Side chain replacements in a nanobody against a Bifidobacterium I36 peptidase inhibitor

The target, a family I36 peptidase inhibitor from Bifidobacterium leontopitheci (possibly just one domain of it): MNVKRIKTLTTTLLAVVCISSFTVPSAMATAPPGVSPASVTIAPTRGCTDDNAGCWYGHTAQGDMQFSAGDIYSGTWAARGWYTSGNRWGRVGYVFNGRSYERGPVGAYDVIKPPEGTVTGKMVERR

The starting binder, a 112-residue nanobody (VHH): EVQLVESGGGLVQAGGSLRLSCVASGIISSNALLAWYRQPPGNERDWVATIYGSSTYYADSVKGRFTVSRDNAKNTLYLQMNSLEPEDTATYYCWDYNRRIWGQGTLVTVSS

Predicted structure:
């Protein structure tokens, strides 16, 4: 009784707080300029030229984003379509119509296709 | 400059089979994201199938009837089409997501 009830109540309260957190930090996923964060913030590069990297396809080749490191990327990336995982396990996070989604994980050389179509990318995890 | 050339289209009776080919004029990475699309007469291009590495993905309307595959040594993408229906009548295009290039298309006509 106590463990189940305590977990349920705690989860409910944390879920409400987490919902508020989801709406607040979406634009603040990256460290401000001039701040030295405790963990390194990495960024994708434009254009997919490395078959072993992750690639999140955009509307044009110049809009494609390449994720080379085995790490967690955070950002806001407009117009994301299909994601190819390259040589690493992959998971993606995005927003569509104001709602957050996570898709995957998938293994190496696999695809994550957002069922919503074109989305705003927020996170790529590669391992 | 890579070009894509589709072939294998033609007239076939409903219930029949065709195999389409898309040959690249240059080397396409074995891990390129490649797809088949089709354009029915008077309509927009519709996605049919995608291949990436050994993974394949299909539109609901073709699942179980169509198979996408590739031969990396020949720089060729294939679409095996079985149990063809009149609704499969379209010009079929191959698409390279990495290079953003289309082939010229090959017409498939399925008669009842």
């Amino acid at each position: 009784m106590n463990v189940k009830r305590i977990k349920t109540l705690t989860t409910t309260l944390l879920a409400v707080v987490c919902i508020s957190s989801f709406t607040v930090p979406s634009a603040m996923a990256t460290a401000p300029p001039g701040v030295s964060p405790a963990s390194v913030t990495i960024a994708p590069t434009r254009g997919c030229t490395d078959d072993n990297a992750g690639c999140w396809y955009g509307h044009t080749a110049q809009g494609d984003m390449q994720f080379s490191a085995g790490d967690i990327y955070s950002g806001t990336w407009a117009a994301r379509g299909w994601y190819t995982s390259g040589n690493r396990w992959g998971r993606v996070g995005y927003v569509f119509n104001g709602r957050s989604y996570e898709r995957g994980p998938v293994g190496a050389y696999d695809v994550i296709k957002p069922p919503e179509g074109t989305v705003t990318g927020k996170m790529v995890e590669r391992r | 400059e890579v070009q894509l050339v589709e072939s294998g289209g033609g007239l076939v009776q409903a219930g029949g089979s065709l195999r389409l080919s898309c040959v690249a004029s240059g080397i396409i990475s074995s891990n390129a994201l490649l797809a088949w699309y089709r354009q029915p007469p008077g309509n927009e291009r519709d996605w049919v199938a995608t291949i990436y590495g050994s993974s394949t993905y299909y539109a609901d309307s073709v699942k179980g009837r169509f198979t996408v595959s590739r031969d990396n040594a020949k720089n060729t993408l294939y679409l095996q089409m079985n149990s063809l229906e009149p609704e499969d009548t379209a010009t079929y295009y191959c698409w390279d997501y990495n290079r953003r290039i289309w082939g010229q298309g090959t017409l498939v006509t399925v008669s009842s």

The site on the target combines strand residues Tyr57, Trp82 and Thr84, helical Ala61, and loop residues including Asp51, Gly58, Thr60, Asp64, Gly86 and Tyr109 through Val111. The nanobody meets it with all three CDRs and framework Trp47. All structures and binding outcomes here are in silico predictions, not measurements.

Numbering runs sequentially along each chain rather than following an antibody scheme, and both chains start with a Tyr57. Every replacement is in the binder, and each variant is built on and compared with the incumbent, the best design so far.

1. p.Tyr57Val changes a CDR2 tyrosine that lies against the target's Trp82 and Val111 and hydrogen bonds to Asp110 and the Val111 backbone. The replacement is predicted to boost binding greatly, and this variant becomes the incumbent. Valine keeps only the Trp82 contact, while nearby binder Ser55 now packs against target Asp110. The contacts alone do not explain so large a gain. Perhaps the smaller side chain lets CDR2 settle more comfortably, or valine's preference for extended backbone suits this position.

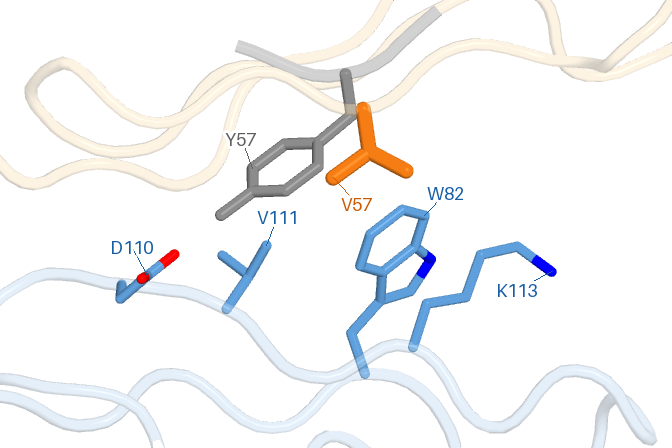
p.Tyr57Val beside target Trp82, Asp110, Val111 and Lys113, with the old side chain in gray, the new one in orange and target residues in blue. The close-ups each come from a single predicted structure, whose polar contacts are dashed; some don't hold up in repeat predictions, and the text doesn't count them.

2. p.Arg100Lys alters a CDR3 arginine that forms a salt bridge with target Asp64, rests on Thr60 and Ala61, and hydrogen bonds to the backbone of Gly58 and Thr60. Lysine is predicted to boost binding and is carried forward alongside Val57. It retains the salt bridge, the packing and the Gly58 bond, giving up the bond to Thr60. Both residues offer a positive charge on a long stem, and the compact amine may fit here more easily than a broad guanidinium group, though the contacts do not show why.

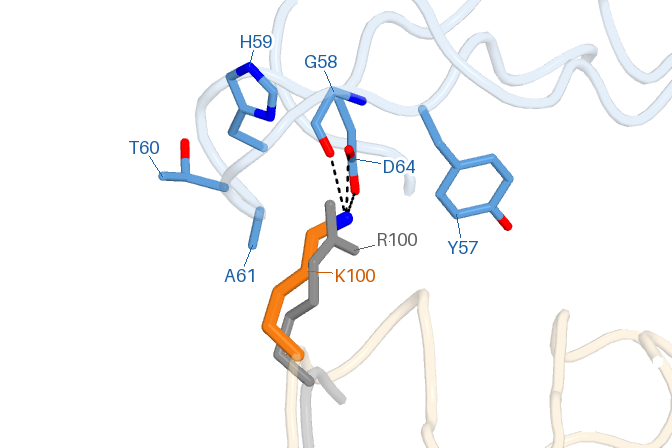
p.Arg100Lys with the target's Tyr57 to Ala61 stretch and Asp64.

3. p.Lys100Ile puts a branched hydrocarbon in place of the lysine that reaches target Gly58, Thr60, Ala61 and Asp64. Predicted binding is sharply diminished, so Lys100 stays. The nanobody shifts its pose, and isoleucine only grazes Ala61. It can neither pair with Asp64 nor donate a side chain hydrogen bond to Gly58, which suggests that these polar interactions help hold CDR3 in position.

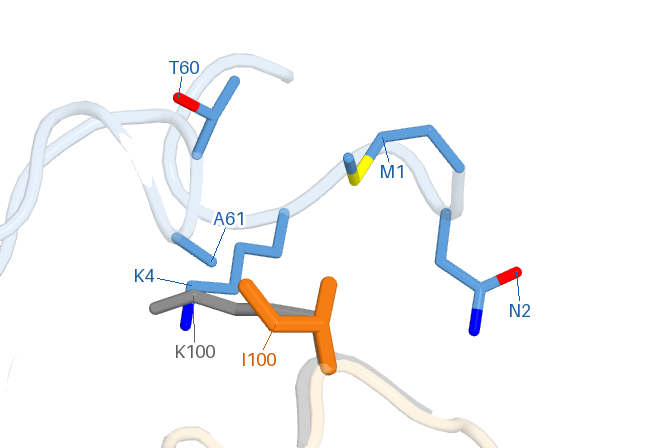
p.Lys100Ile, with the incumbent overlaid on the variant's pose and target Met1, Asn2, Lys4, Thr60 and Ala61 drawn.

4. p.Leu33Ile exchanges isomers in CDR1, where the incumbent's leucine nestles against target Tyr57, Trp82 and Thr84. This is predicted to diminish binding severely, and the variant is dropped. No reliable binding arrangement emerges, so its contacts cannot be read. Since size and hydrophobicity are essentially unchanged, shape is the likely issue: isoleucine branches at the beta carbon, next to the backbone, whereas leucine carries its fork farther out toward the target.

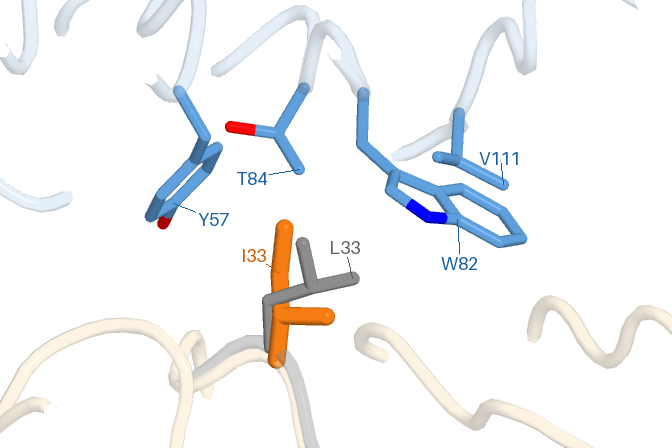
p.Leu33Ile overlaid on the incumbent's pose, near target Tyr57, Trp82, Thr84 and Val111.

5. p.Val57Tyr restores the original CDR2 residue, now with Lys100 present, in place of a valine that touches only target Trp82. The reversion is predicted to diminish binding, and Val57 is retained. Tyrosine recovers its packing on Val111 and its hydrogen bonds to Asp110 and the Val111 backbone, while binder Ser55 stops packing against Asp110. Valine is thus preferred with either arginine or lysine at position 100. A side chain with more contacts can still be the poorer choice, possibly because of what it costs its neighbors to accommodate it.

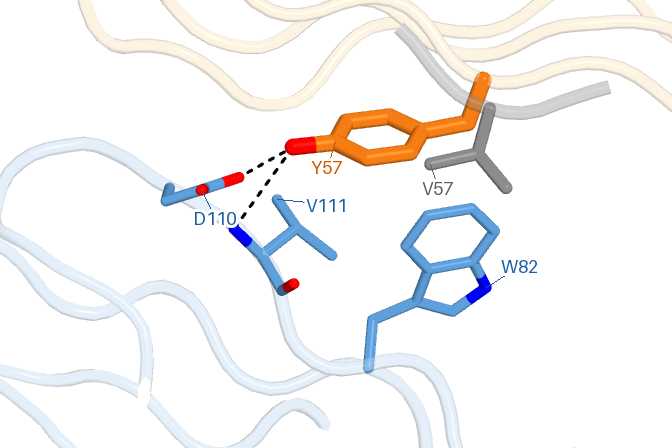
p.Val57Tyr next to target Trp82, Asp110 and Val111.

6. p.Lys100Asn substitutes a short, neutral amide for the lysine that bonds to the target's Gly58 backbone and pairs with Asp64. The prediction is for greatly diminished binding, leaving the incumbent in place. The modelled complex is too uncertain to assign contacts. Asparagine can donate hydrogen bonds, but it lacks both the charge and the reach of lysine, so polarity alone appears to be insufficient.

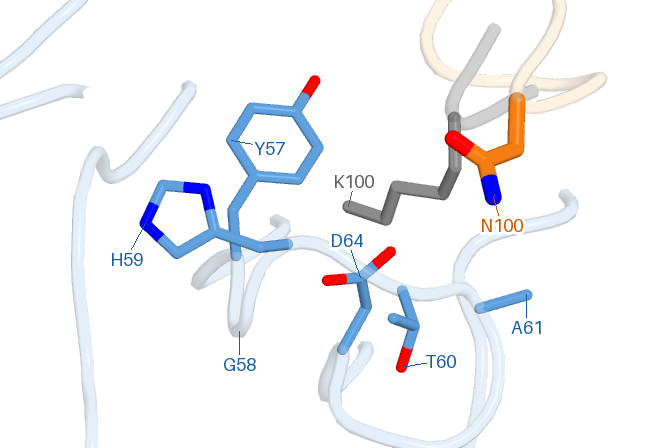
p.Lys100Asn shown with target residues Tyr57 through Ala61, plus Asp64.

7. p.Leu33Val shortens the CDR1 side chain that sits among target Tyr57, Trp82 and Thr84. It is predicted to diminish binding by a wide margin, so leucine remains. Valine still touches the target's Tyr57 but no longer meets Trp82 or Thr84, and binder Ser55 loses its packing against Asp110. Valine and isoleucine are both beta-branched and both fare badly, consistent with this patch needing leucine's particular reach and shape.

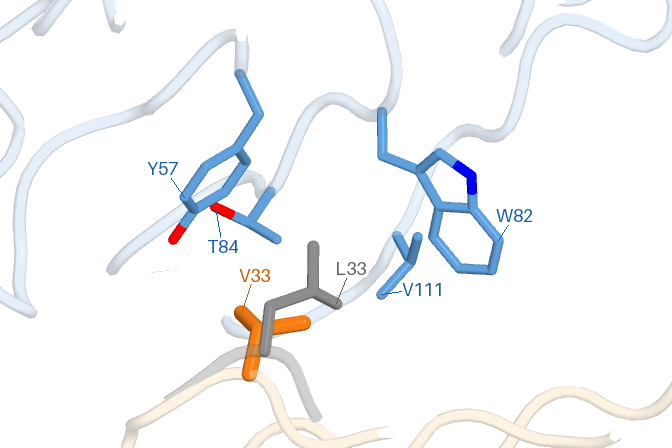
p.Leu33Val among target Tyr57, Trp82, Thr84 and Val111.

8. p.Lys100Leu offers a nonpolar side chain where lysine lies along target Thr60 and Ala61 and engages Gly58 and Asp64. A steep drop in binding is predicted, and the replacement is discarded. The nanobody has no dependable placement on the target. Leucine fails much as isoleucine does, so the branch point is probably not the problem at this position. The common deficit is the extended chain with a charged tip.

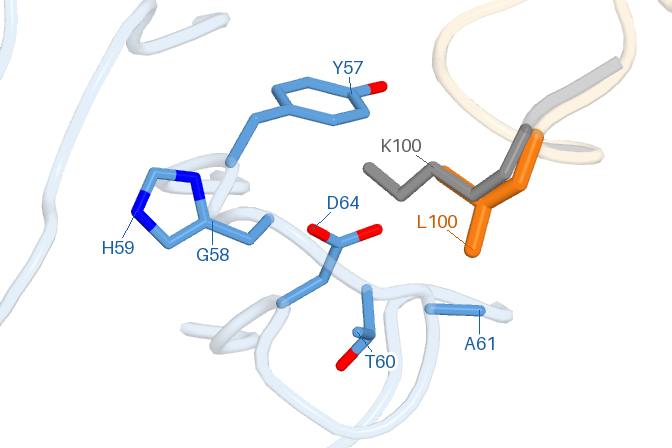
p.Lys100Leu superimposed on the incumbent's pose, with target Tyr57 to Ala61 and Asp64.

9. p.Tyr52His changes a CDR2 tyrosine that packs against target Thr84, Tyr109, Asp110 and Val111 and hydrogen bonds to the Gly86 backbone. Histidine is predicted to diminish binding heavily, and the incumbent stands. No trustworthy pose is obtained. The imidazole ring is aromatic and can hydrogen bond, but it is smaller and more polar than a phenol, and probably cannot cover the same surface while also reaching Gly86.

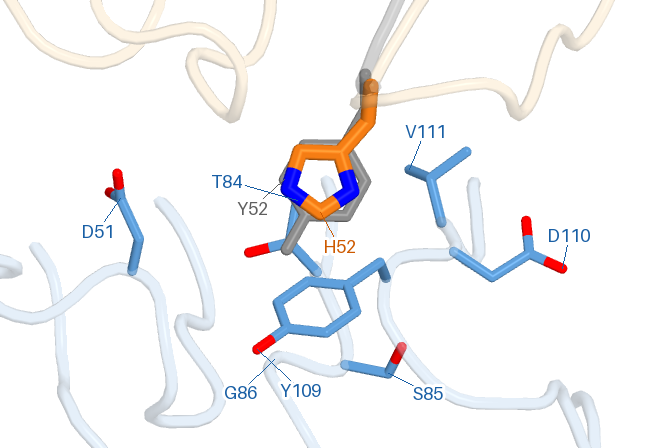
p.Tyr52His with target Asp51, Thr84 to Gly86 and Tyr109 to Val111.

10. p.Lys100Ser leaves a small hydroxyl side chain where lysine spans target Gly58, Thr60, Ala61 and Asp64. Here predicted binding is greatly diminished, so lysine is kept. Serine makes no consistent contact with the target, and over in CDR2, Ser55 no longer packs against target Asp110. Serine is too small to be a likely source of clashes, which argues that the uncharged replacements at position 100 suffer mainly from losing what lysine provides.

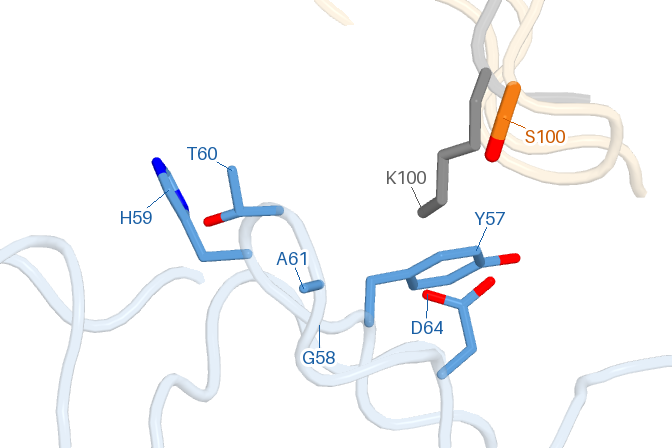
p.Lys100Ser alongside the target's Tyr57 to Ala61 segment and Asp64.

11. p.Tyr52Trp enlarges the ring that sits between target Thr84 and the Tyr109 to Val111 loop and bonds to the Gly86 backbone. The change is predicted to diminish binding drastically and is not adopted. The position of the binder is left unresolved. Indole is wider than phenol and has its hydrogen bond donor in a different place. With histidine faring poorly too, the site seems to require tyrosine's geometry and not merely an aromatic ring.

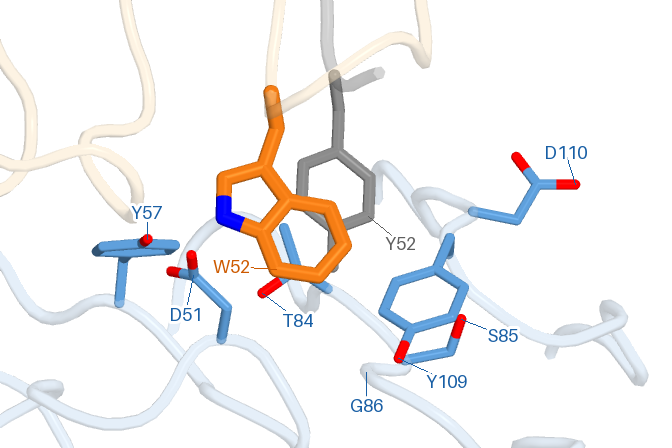
p.Tyr52Trp near target Asp51, Tyr57, Thr84 to Gly86, Tyr109 and Asp110.

12. p.Thr50Leu places a larger, fully nonpolar residue at a CDR2 position that touches target Trp82. The computed outcome is strongly diminished binding, and Thr50 stays. Leucine still contacts Trp82, but binder Leu33 loses its own contact with that ring, and binder Lys100 loses its hydrogen bond to the Gly58 backbone. A hydrophobic residue ordinarily suits a tryptophan, but here the added bulk may crowd a shared surface and nudge other parts of the interface out of register.

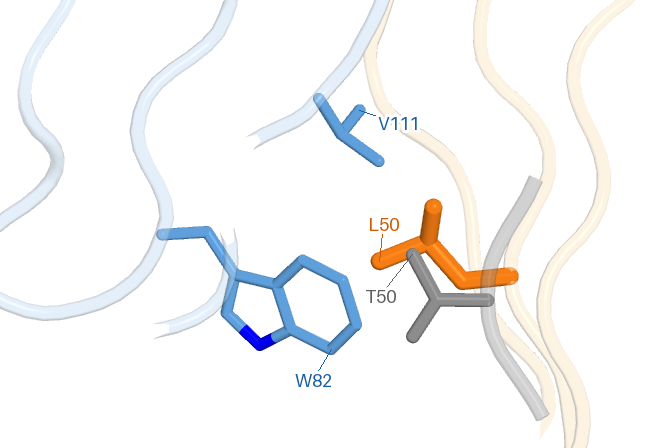
p.Thr50Leu beside target Trp82 and Val111.

13. p.Tyr52Asp introduces a short carboxylate in place of the ring that contacts target Thr84, Gly86, Tyr109, Asp110 and Val111. Aspartate is predicted to diminish binding profoundly, so tyrosine is retained. The prediction yields no credible docking arrangement. Like histidine and tryptophan, aspartate presumably cannot reproduce the combination of ring packing and a well-placed hydroxyl. It also brings negative charge close to the target's Asp110, which may add repulsion.

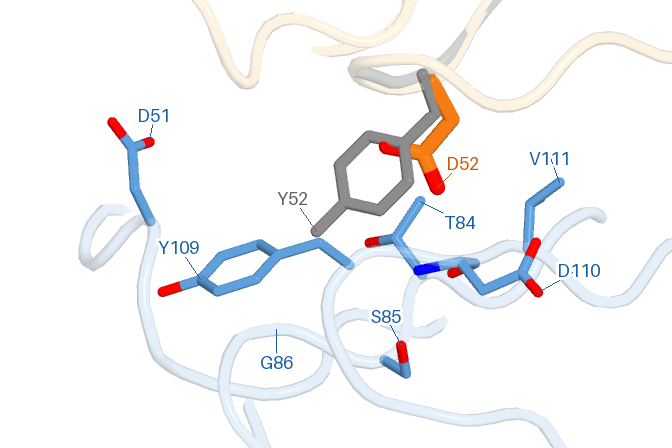
p.Tyr52Asp placed on the incumbent's pose, with target Asp51, Thr84 to Gly86 and Tyr109 to Val111.

14. p.Asn98Asp converts an amide to an acid in CDR3, where asparagine packs against and hydrogen bonds to target Tyr57. This variant is predicted to diminish binding, and the incumbent is unchanged. Aspartate preserves both interactions, so the contacts do not account for the decline. Charge is a plausible cause, since a carboxylate is costlier to shield from water and the site already carries acidic residues such as Asp51 and Asp64.

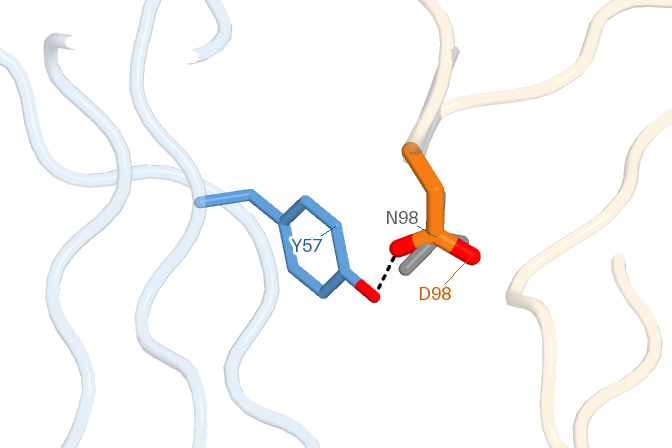
p.Asn98Asp against the target's Tyr57.

15. p.Tyr97Leu replaces a CDR3 tyrosine that, in the incumbent, packs against target Tyr57 and Trp82 and also hydrogen bonds to Trp82. Binding is predicted to be much diminished, and Tyr97 remains. Leucine still touches both aromatic residues, but the hydrogen bond is gone. That bond may be important, as may the fit of a flat ring against aromatic neighbors. This replacement removes both, so their contributions cannot be separated.

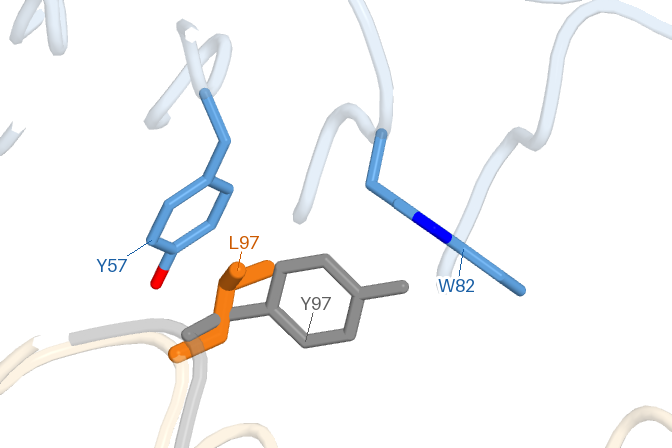
p.Tyr97Leu with target Tyr57 and Trp82.

16. p.Asn98Trp installs a bulky indole where asparagine leans on and hydrogen bonds to target Tyr57. It is predicted to diminish binding, so asparagine is kept. Tryptophan leaves the target's Tyr57 and lies instead along Cys48, Thr49, Asp50 and Asp51. That new, largely polar surface apparently does not make up for the lost interaction. Taken with the aspartate result, this points to a preference for a small, neutral hydrogen bonding group.

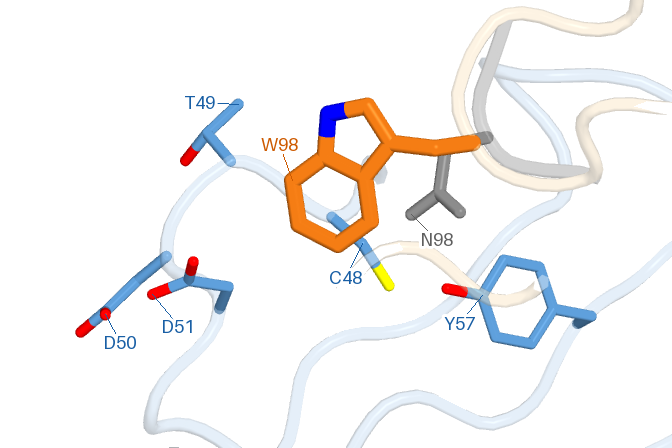
p.Asn98Trp with the target's Cys48 to Asp51 stretch and Tyr57.

The best design overall is p.Tyr57Val/p.Arg100Lys, which has a confidently modelled interface and is predicted to bind far better than the starting nanobody.

Its sequence: EVQLVESGGGLVQAGGSLRLSCVASGIISSNALLAWYRQPPGNERDWVATIYGSSTVYADSVKGRFTVSRDNAKNTLYLQMNSLEPEDTATYYCWDYNRKIWGQGTLVTVSS

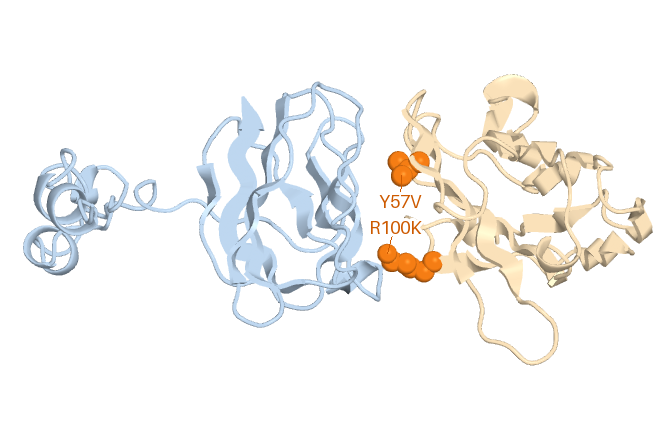
The whole final complex, with the target in pale blue, the binder in pale orange and the side chains that differ from the start as orange spheres.

For this target, the predictions favor a closely fitted surface over its Tyr57, Trp82 and Thr84. On the binder, that means leucine at 33, tyrosine at 97, a modestly sized threonine at 50, valine over tyrosine at 57, and neutral asparagine at 98. Binder Tyr52 supplies a ring for the target's Tyr109 to Val111 loop and a hydrogen bond to Gly86. Position 100 needs a long, positively charged side chain directed at target Asp64 and the Gly58 backbone, with lysine ahead of arginine. Binder Ser29, Asn31, Trp47 and Ser55 also make contacts, but their importance is untested.

The predictions disfavor uncharged residues at 100, beta-branched residues at 33, leucine at 50 or 97, histidine, tryptophan or aspartate at 52, and an acid or a bulky ring at 98. On this surface, added bulk or extra contacts are a poor guide to predicted binding, and shape, reach and charge appear to matter more.